User: A proline sits within a helix of my target, a MarR family transcriptional regulator from Desulfobotulus. How does an 80-residue minibinder fit around it?

Target: MDDKRLFYLIHRVHGKLSHAVDQFLWDRLQITSAQLMALFYIRDHDGCLLKDLGEGIQLKSSGITGLVRRMEKNGLIRRTTCPHDGRGFRLYISPEGERIASGAMPMVAALNGIIREGFSVEEMDTVFRFLNTLLERLSGSLSFHPGQEGQDNGGRDPAV

Starting binder: DDLEELMKRLAERNPEFAEGFAEFLEFFKRLAKRMSPKTLKRIFEDALKELFDFFGLSEEEYAELKEIAFKVFKEEVLNQ

This is the structural model for those sequences.
């Protein structure tokens, strides 16, 4: 029998995907899934600001700052400062970051092919619409603990 | 041979693609142990298009290289 409890089904699928993807990424490329998502975003939006990245991959500014610092330390990206104009840092993918993203893409493409197999274009369009609509609904407005919004507590950075 | 020709042409258009395509074939060799050739071919076709797009190859370049990519897939993955 198919599980129809949507929250639990999404959680279980995410868990299976994470285990399959994270092990490969770490063993072959020494990166995390979050770092890969950031690499793809920065590759597509070269010269983006930290806030652009945070919005693009659904991380709060405090979480994104730590992620970017670790990626820079590992040589995956570089920052270009503009100290006189005060706009902060622009992010660029490094040659090593491009190589890592390129090395991950074969697995991503194969996985997407597996995921789509057996579904029509129309069926997949519905799935894309559902998932993207869900992302929109969950961004920024759904909180079960209203007093925690706006708190910076290091390890409790809700997705917005 | 077809593999060497394909890898050379991919590298000429995008040097990192040749390395990526080799890894792509290795994934499919592992999948071949668990899937029928018919199912695997459909997955390969979908995945190949996405891979070409990622490395910036145009629809025209995909159409140009698709047939040899499938010959390589048959030779390296299905007939291993």
């Amino acid at each position: 029998m198919d599980d129809k409890r949507l929250f639990y089904l999404i959680h279980r699928v995410h868990g299976k995907l994470s285990h399959a993807v994270d092990q490969f990424l770490w063993d072959r490329l020494q990166i995390t899934s979050a770092q890969l998502m950031a690499l793809f975003y920065i590759r597509d939006h070269d010269g983006c600001l930290l806030k652009d990245l945070g919005e693009g991959i659904q991380l709060k500014s405090s979480g994104i700052t730590g992620l970017v610092r670790r990626m820079e330390k590992n040589g995956l990206i570089r920052r270009t400062t503009c100290p006189h104009d005060g706009r902060g840092f622009r992010l660029y993918i490094s040659p090593e970051g491009e190589r890592i993203a390129s090395g991950a893409m074969p697995m991503v493409a194969a996985l997407n092919g597996i995921i789509r197999e057996g579904f029509s274009v129309e069926e997949m369009d519905t799935v894309f619409r559902f998932l993207n609509t869900l992302l929109e609904r969950l961004s920024g407005s759904l909180s079960f603990h209203p007093g925690q919004e706006g708190q910076d507590n290091g390890g409790r950075d809700p997705a917005v | 041979d077809d593999l060497e020709e394909l890898m050379k042409r991919l590298a000429e258009r995008n040097p990192e693609f040749a390395e990526g395509f080799a890894e792509f074939l290795e994934f499919f060799k592992r999948l071949a142990k668990r899937m029928s050739p018919k199912t695997l071919k459909r997955i390969f076709e979908d995945a190949l298009k996405e891979l070409f797009d990622f490395f910036g190859l145009s629809e025209e370049e995909y159409a140009e290289l698709k047939e040899i990519a499938f010959k390589v897939f048959k030779e390296e993955v299905l007939n291993q």

Expert: That proline, P106, lies in a target stretch running from E98 to E117, which the binder covers with its second and third helices. Every structure and binding effect here is computed, not measured.

User: Each round mutates the binder's parent sequence, the best so far. Is the E50M, F54Y variant predicted to bind better?

Expert: No, predicted far worse. In helix 3, E50 hydrogen-bonds to target N112, while F54 nestles among target F40, R43, A101, S102 and M105. Methionine cannot keep that bond well, but the variant has no reliable placement, so neither mutation can be singled out.

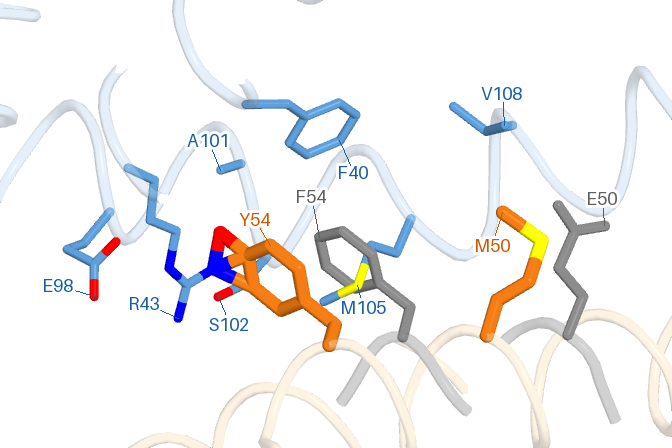
F54Y and E50M near target F40, R43 and M105, with old side chains gray, new ones orange and target residues blue. Throughout, dashed lines are the polar contacts of just the one model drawn; the discussion ignores those that don't recur across predictions.

User: Classify the effect of F27L with D46T on binding.

Expert: Increased, by prediction, and both enter the parent sequence. In helix 2, L27 keeps the phenylalanine's contacts with target P106 and M107 but loses target F24. In helix 3, D46 only grazed target G113, whereas T46 rests against G113 and R116. Threonine's methyl group may suit that flat patch.

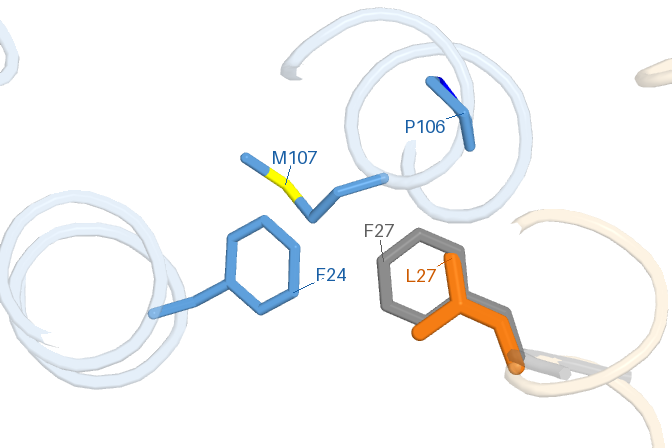
F27L beside target F24, P106 and M107.

User: Should F24I with F55Y be avoided?

Expert: Yes, predicted binding drops sharply. Binder F24 lies against target P106, and binder F55 against S102. With no credible complex to inspect, I can only suggest that losing the ring beside proline, or adding a hydroxyl at 55, spoils the fit.

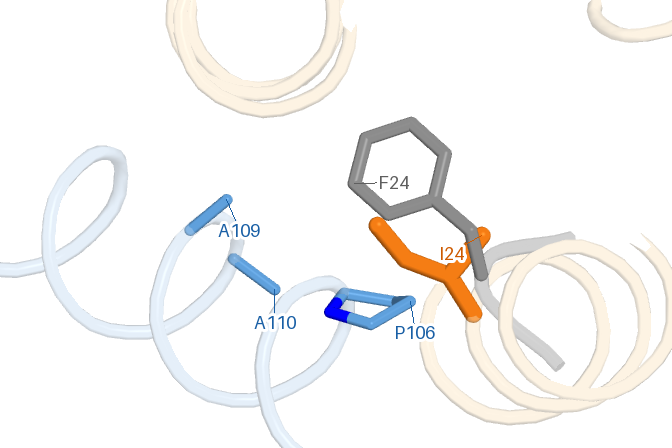
F24I near target P106, A109 and A110.

User: Does A47Y with L51M make a better binder?

Expert: No, predicted much worse, with no dependable pose. Binder A47 meets target A109, and L51 meets M105 and P106. Alanine facing alanine implies closely spaced helices, probably too close for tyrosine, though methionine may contribute.

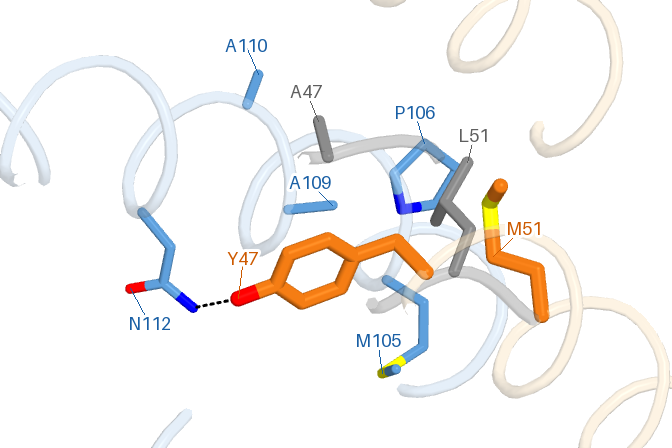
L51M and A47Y facing target M105, P106 and A109.

User: How would you classify L51I with F55L?

Expert: Predicted binding decreases. I51 trades target M105 for A109 while keeping P106, and L55 no longer holds S102. Helix 2 contacts also shift: binder F17 gains P106 as E23 and L27 lose it. The new shapes may seat the binder differently.

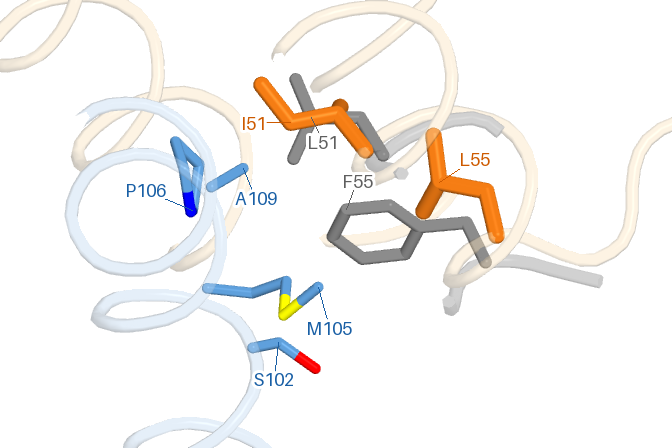
L51I and F55L near target S102, M105, P106 and A109.

User: Should I steer clear of E16L with F54Y?

Expert: No, the pair boosts predicted binding and is kept. In helix 2, E16 hydrogen-bonded to target S102; L16 instead lies along E98, R99 and S102, removing a negative charge near acidic E98. Y54 keeps most of the ring's contacts, and hydrogen-bonds to target R43 and S102. Tyrosine evidently can fit, so the first round's loss probably involved E50M or that particular combination.

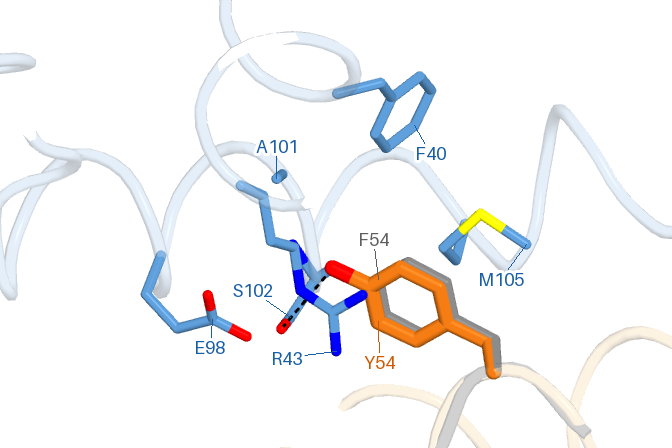
F54Y among target F40, R43, S102 and M105.

User: Is the G20A, E23D variant predicted to be the better binder?

Expert: Yes, predicted better, and it becomes the parent sequence. Binder G20 hardly reached target P106; alanine's methyl now rests on it and may also steady helix 2. D23 keeps P106 but loses the salt bridge to target R28, and binder Y54 loses its hydrogen bonding to S102. Those polar links appear dispensable.

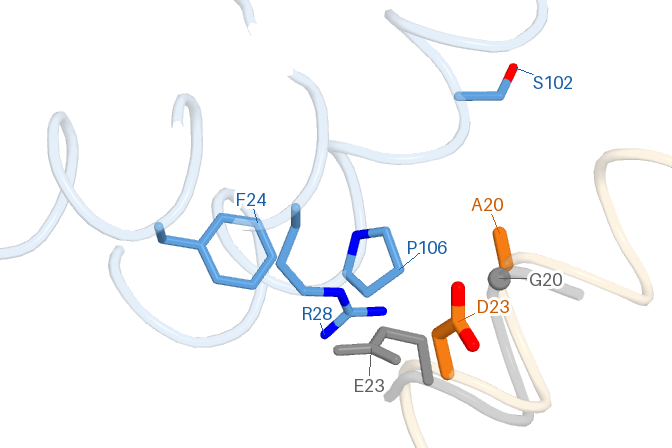
E23D and G20A near target R28 and P106.

User: Does Y54W with F55W increase binding, decrease it or leave it unchanged?

Expert: It decreases in the prediction. W54 still touches target F40, R43 and M105, but loses S102 and the hydrogen bonds to R43. W55 makes no lasting contact. These larger rings probably fit poorly here.

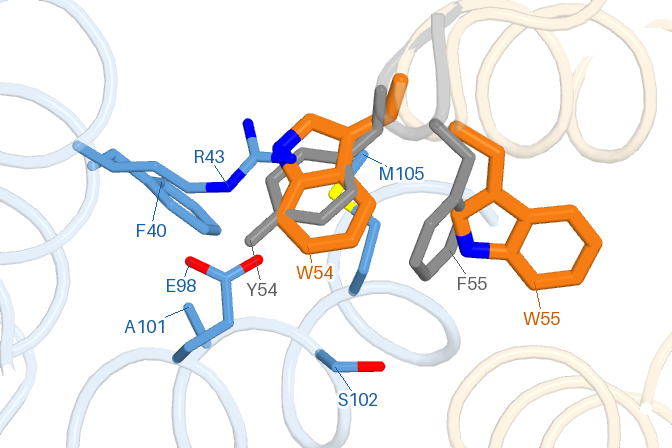
Y54W and F55W near target F40, R43, S102 and M105.

User: Should R42G with A47P be avoided?

Expert: Yes, expected binding falls steeply, and no trustworthy pose emerges. Binder R42 formed a salt bridge with target E117, and A47 touched A109. Glycine and proline both tend to destabilize helices, so helix 3 itself may suffer.

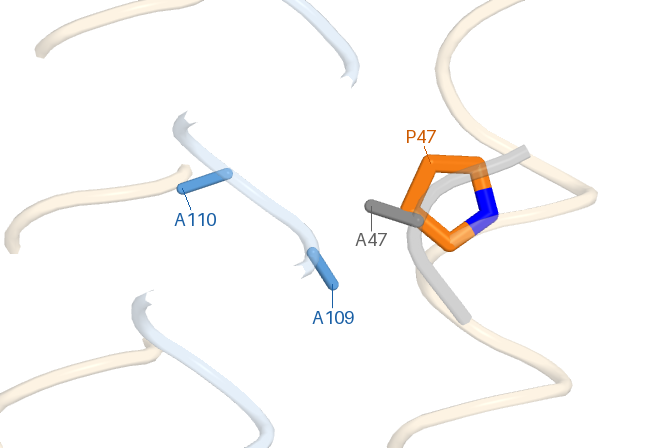
A47P opposite target A109 and A110.

User: Is E50L with Y54T an improvement?

Expert: No, predicted far worse. L50 still touches target A109 and N112 but cannot hydrogen-bond to N112. T54 retains only M105, giving up F40, R43 and S102. Threonine seems too short for the pocket, though the two losses cannot be separated.

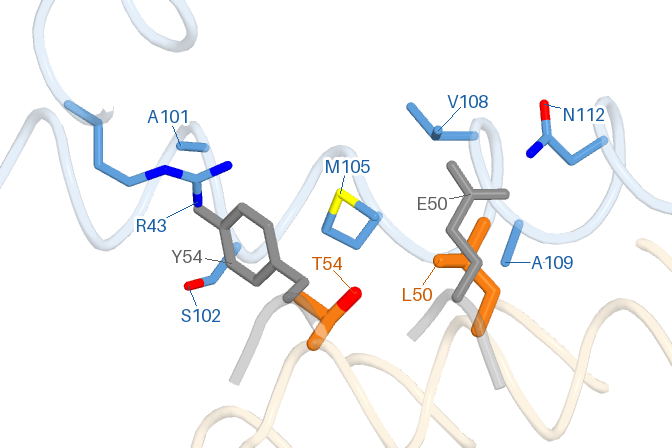
Y54T and E50L near target R43, M105, A109 and N112.

User: Classify A47V with Y54V.

Expert: Predicted binding is greatly decreased, with no convincing placement. Valine may crowd target A109 at binder position 47, while at 54 it lacks the ring and hydroxyl that engaged target F40 and R43.

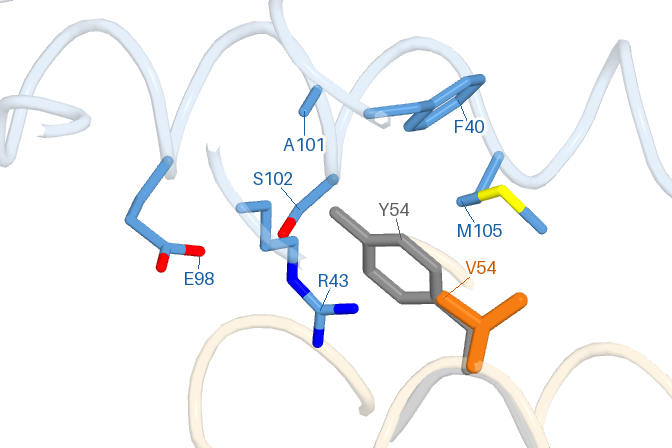
Y54V, laid onto the earlier design's pose, near target F40, R43 and M105.

User: Is F24Y with F55L a pair to avoid?

Expert: Yes, modelled binding drops heavily, and the binder finds no reliable position. The phenylalanines touched target P106 and S102, respectively. F55L also appeared in an earlier, milder loss, so the hydroxyl at binder position 24 may add harm, although the accompanying mutations differ.

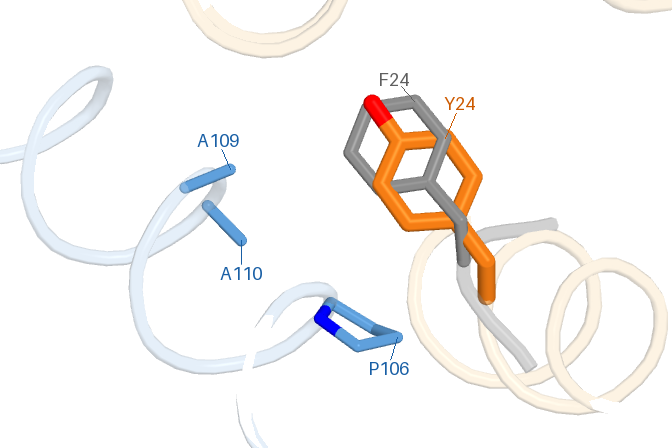
F24Y, laid onto the earlier design's pose, near target P106, A109 and A110.

User: Does the L16V, F55I variant bind better?

Expert: No, predicted much worse. Binder L16 spanned target E98, R99 and S102, but V16 merely brushes S102. I55 loses its hold on S102, and binder Y54 slips off F40. The shorter, branched side chains probably lack the necessary reach.

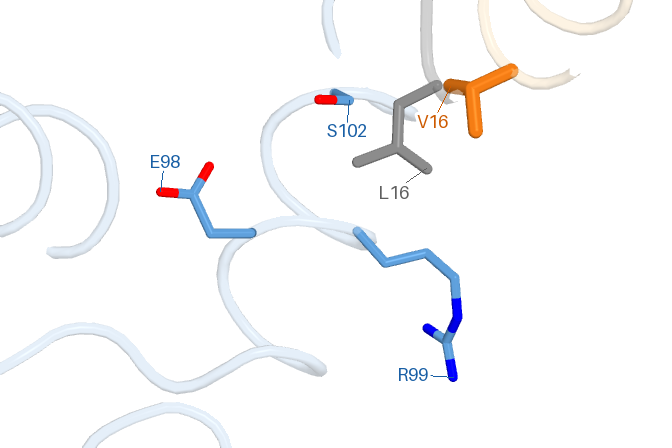
L16V beside target E98, R99 and S102.

User: How does R42Q with I43V affect binding?

Expert: It is predicted to be about unchanged, so the parent sequence stays. Binder Q42 loses the salt bridge and scarcely meets target E117, while V43 keeps isoleucine's contacts with G113, I114 and E117. The bridge seems nonessential, though binder Y54's new contacts with target A101 and the S102 backbone may compensate.

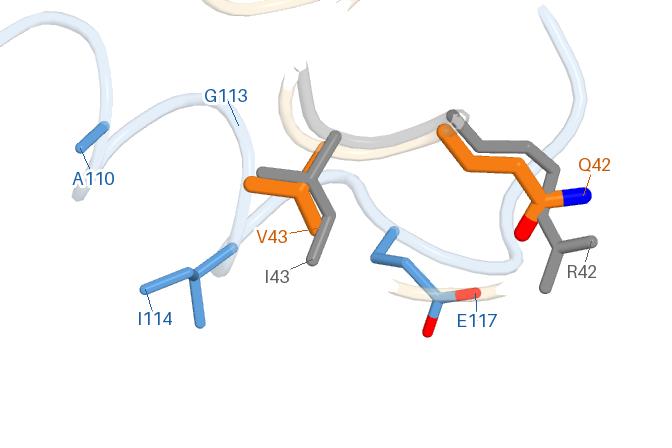
I43V and R42Q near target G113, I114 and E117.

User: Should A47G with E50D be avoided?

Expert: Not necessarily; it is neutral in the prediction, though not carried forward. G47 nearly loses target A109, and D50 gives up its packing but keeps the N112 hydrogen bond. Binder F24 gains A109 and A110, perhaps offsetting those losses.

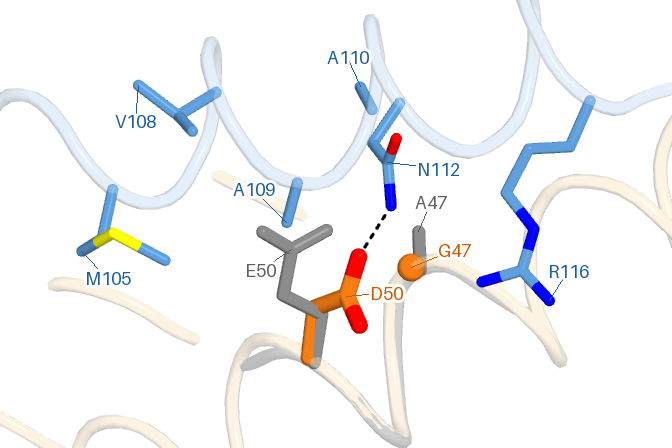
E50D and A47G near target A109 and N112.

User: Is the I43L, E50Q variant predicted to be better?

Expert: No, predicted worse. L43 keeps target G113 and I114 but loses E117, and binder F28 and L31 lose A110 and I114, respectively. Q50 preserves glutamate's contacts, including the N112 hydrogen bond. Leucine's different branching may be responsible, but so may the lost charge.

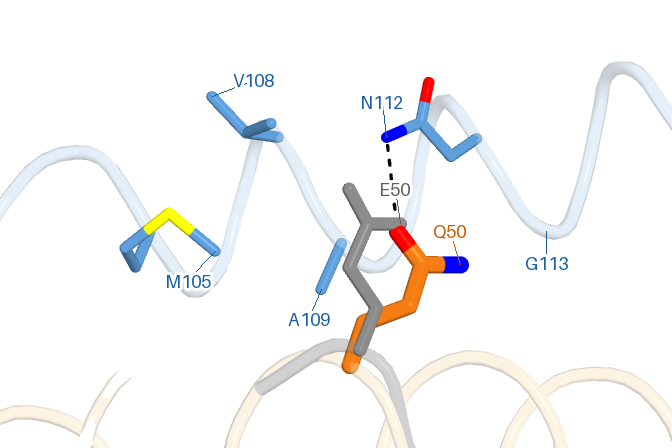
E50Q near target A109 and N112.

User: Which design comes out best, and what does this target want?

Expert: The best carries E16L, G20A, E23D, F27L, D46T and F54Y, and is predicted to bind far better than the start, with a confidently modelled interface.

Final binder: DDLEELMKRLAERNPLFAEAFADFLELFKRLAKRMSPKTLKRIFETALKELFDYFGLSEEEYAELKEIAFKVFKEEVLNQ

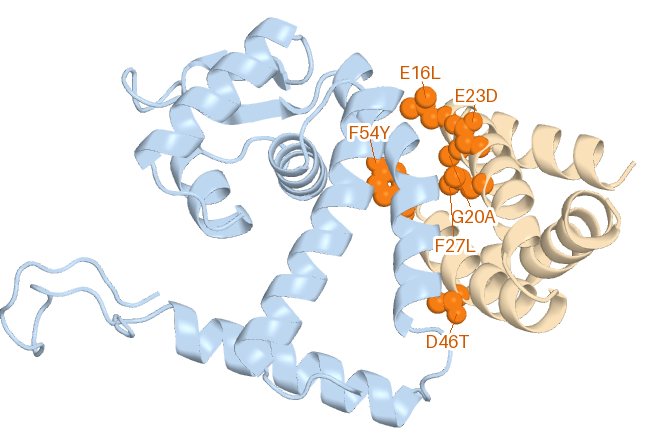
The final complex, with the target pale blue, the binder pale orange and side chains that differ from the start as orange spheres.

The predictions favor nonpolar cover around target P106, from binder A20, F24 and L27, with L16 reaching toward E98 and R99. Binder F28 and L31 extend that cover to A110 and I114. In helix 3, they favor tyrosine at 54, between target F40, R43 and M105, flanked by binder L51 and F55. Position 50 suits an acidic residue that hydrogen-bonds to target N112, and 47 needs to stay small opposite A109. Isoleucine or valine at 43 and threonine at 46 suit the surface around target G113.

The predictions discourage bulk or proline at 47, nonpolar residues at 50, small residues or tryptophan at 54, valine at 16, and replacing binder F24, L51 or F55. The salt bridges to target R28 and E117 appear less important than close fit. Since every mutation came paired with another, these preferences remain inferences.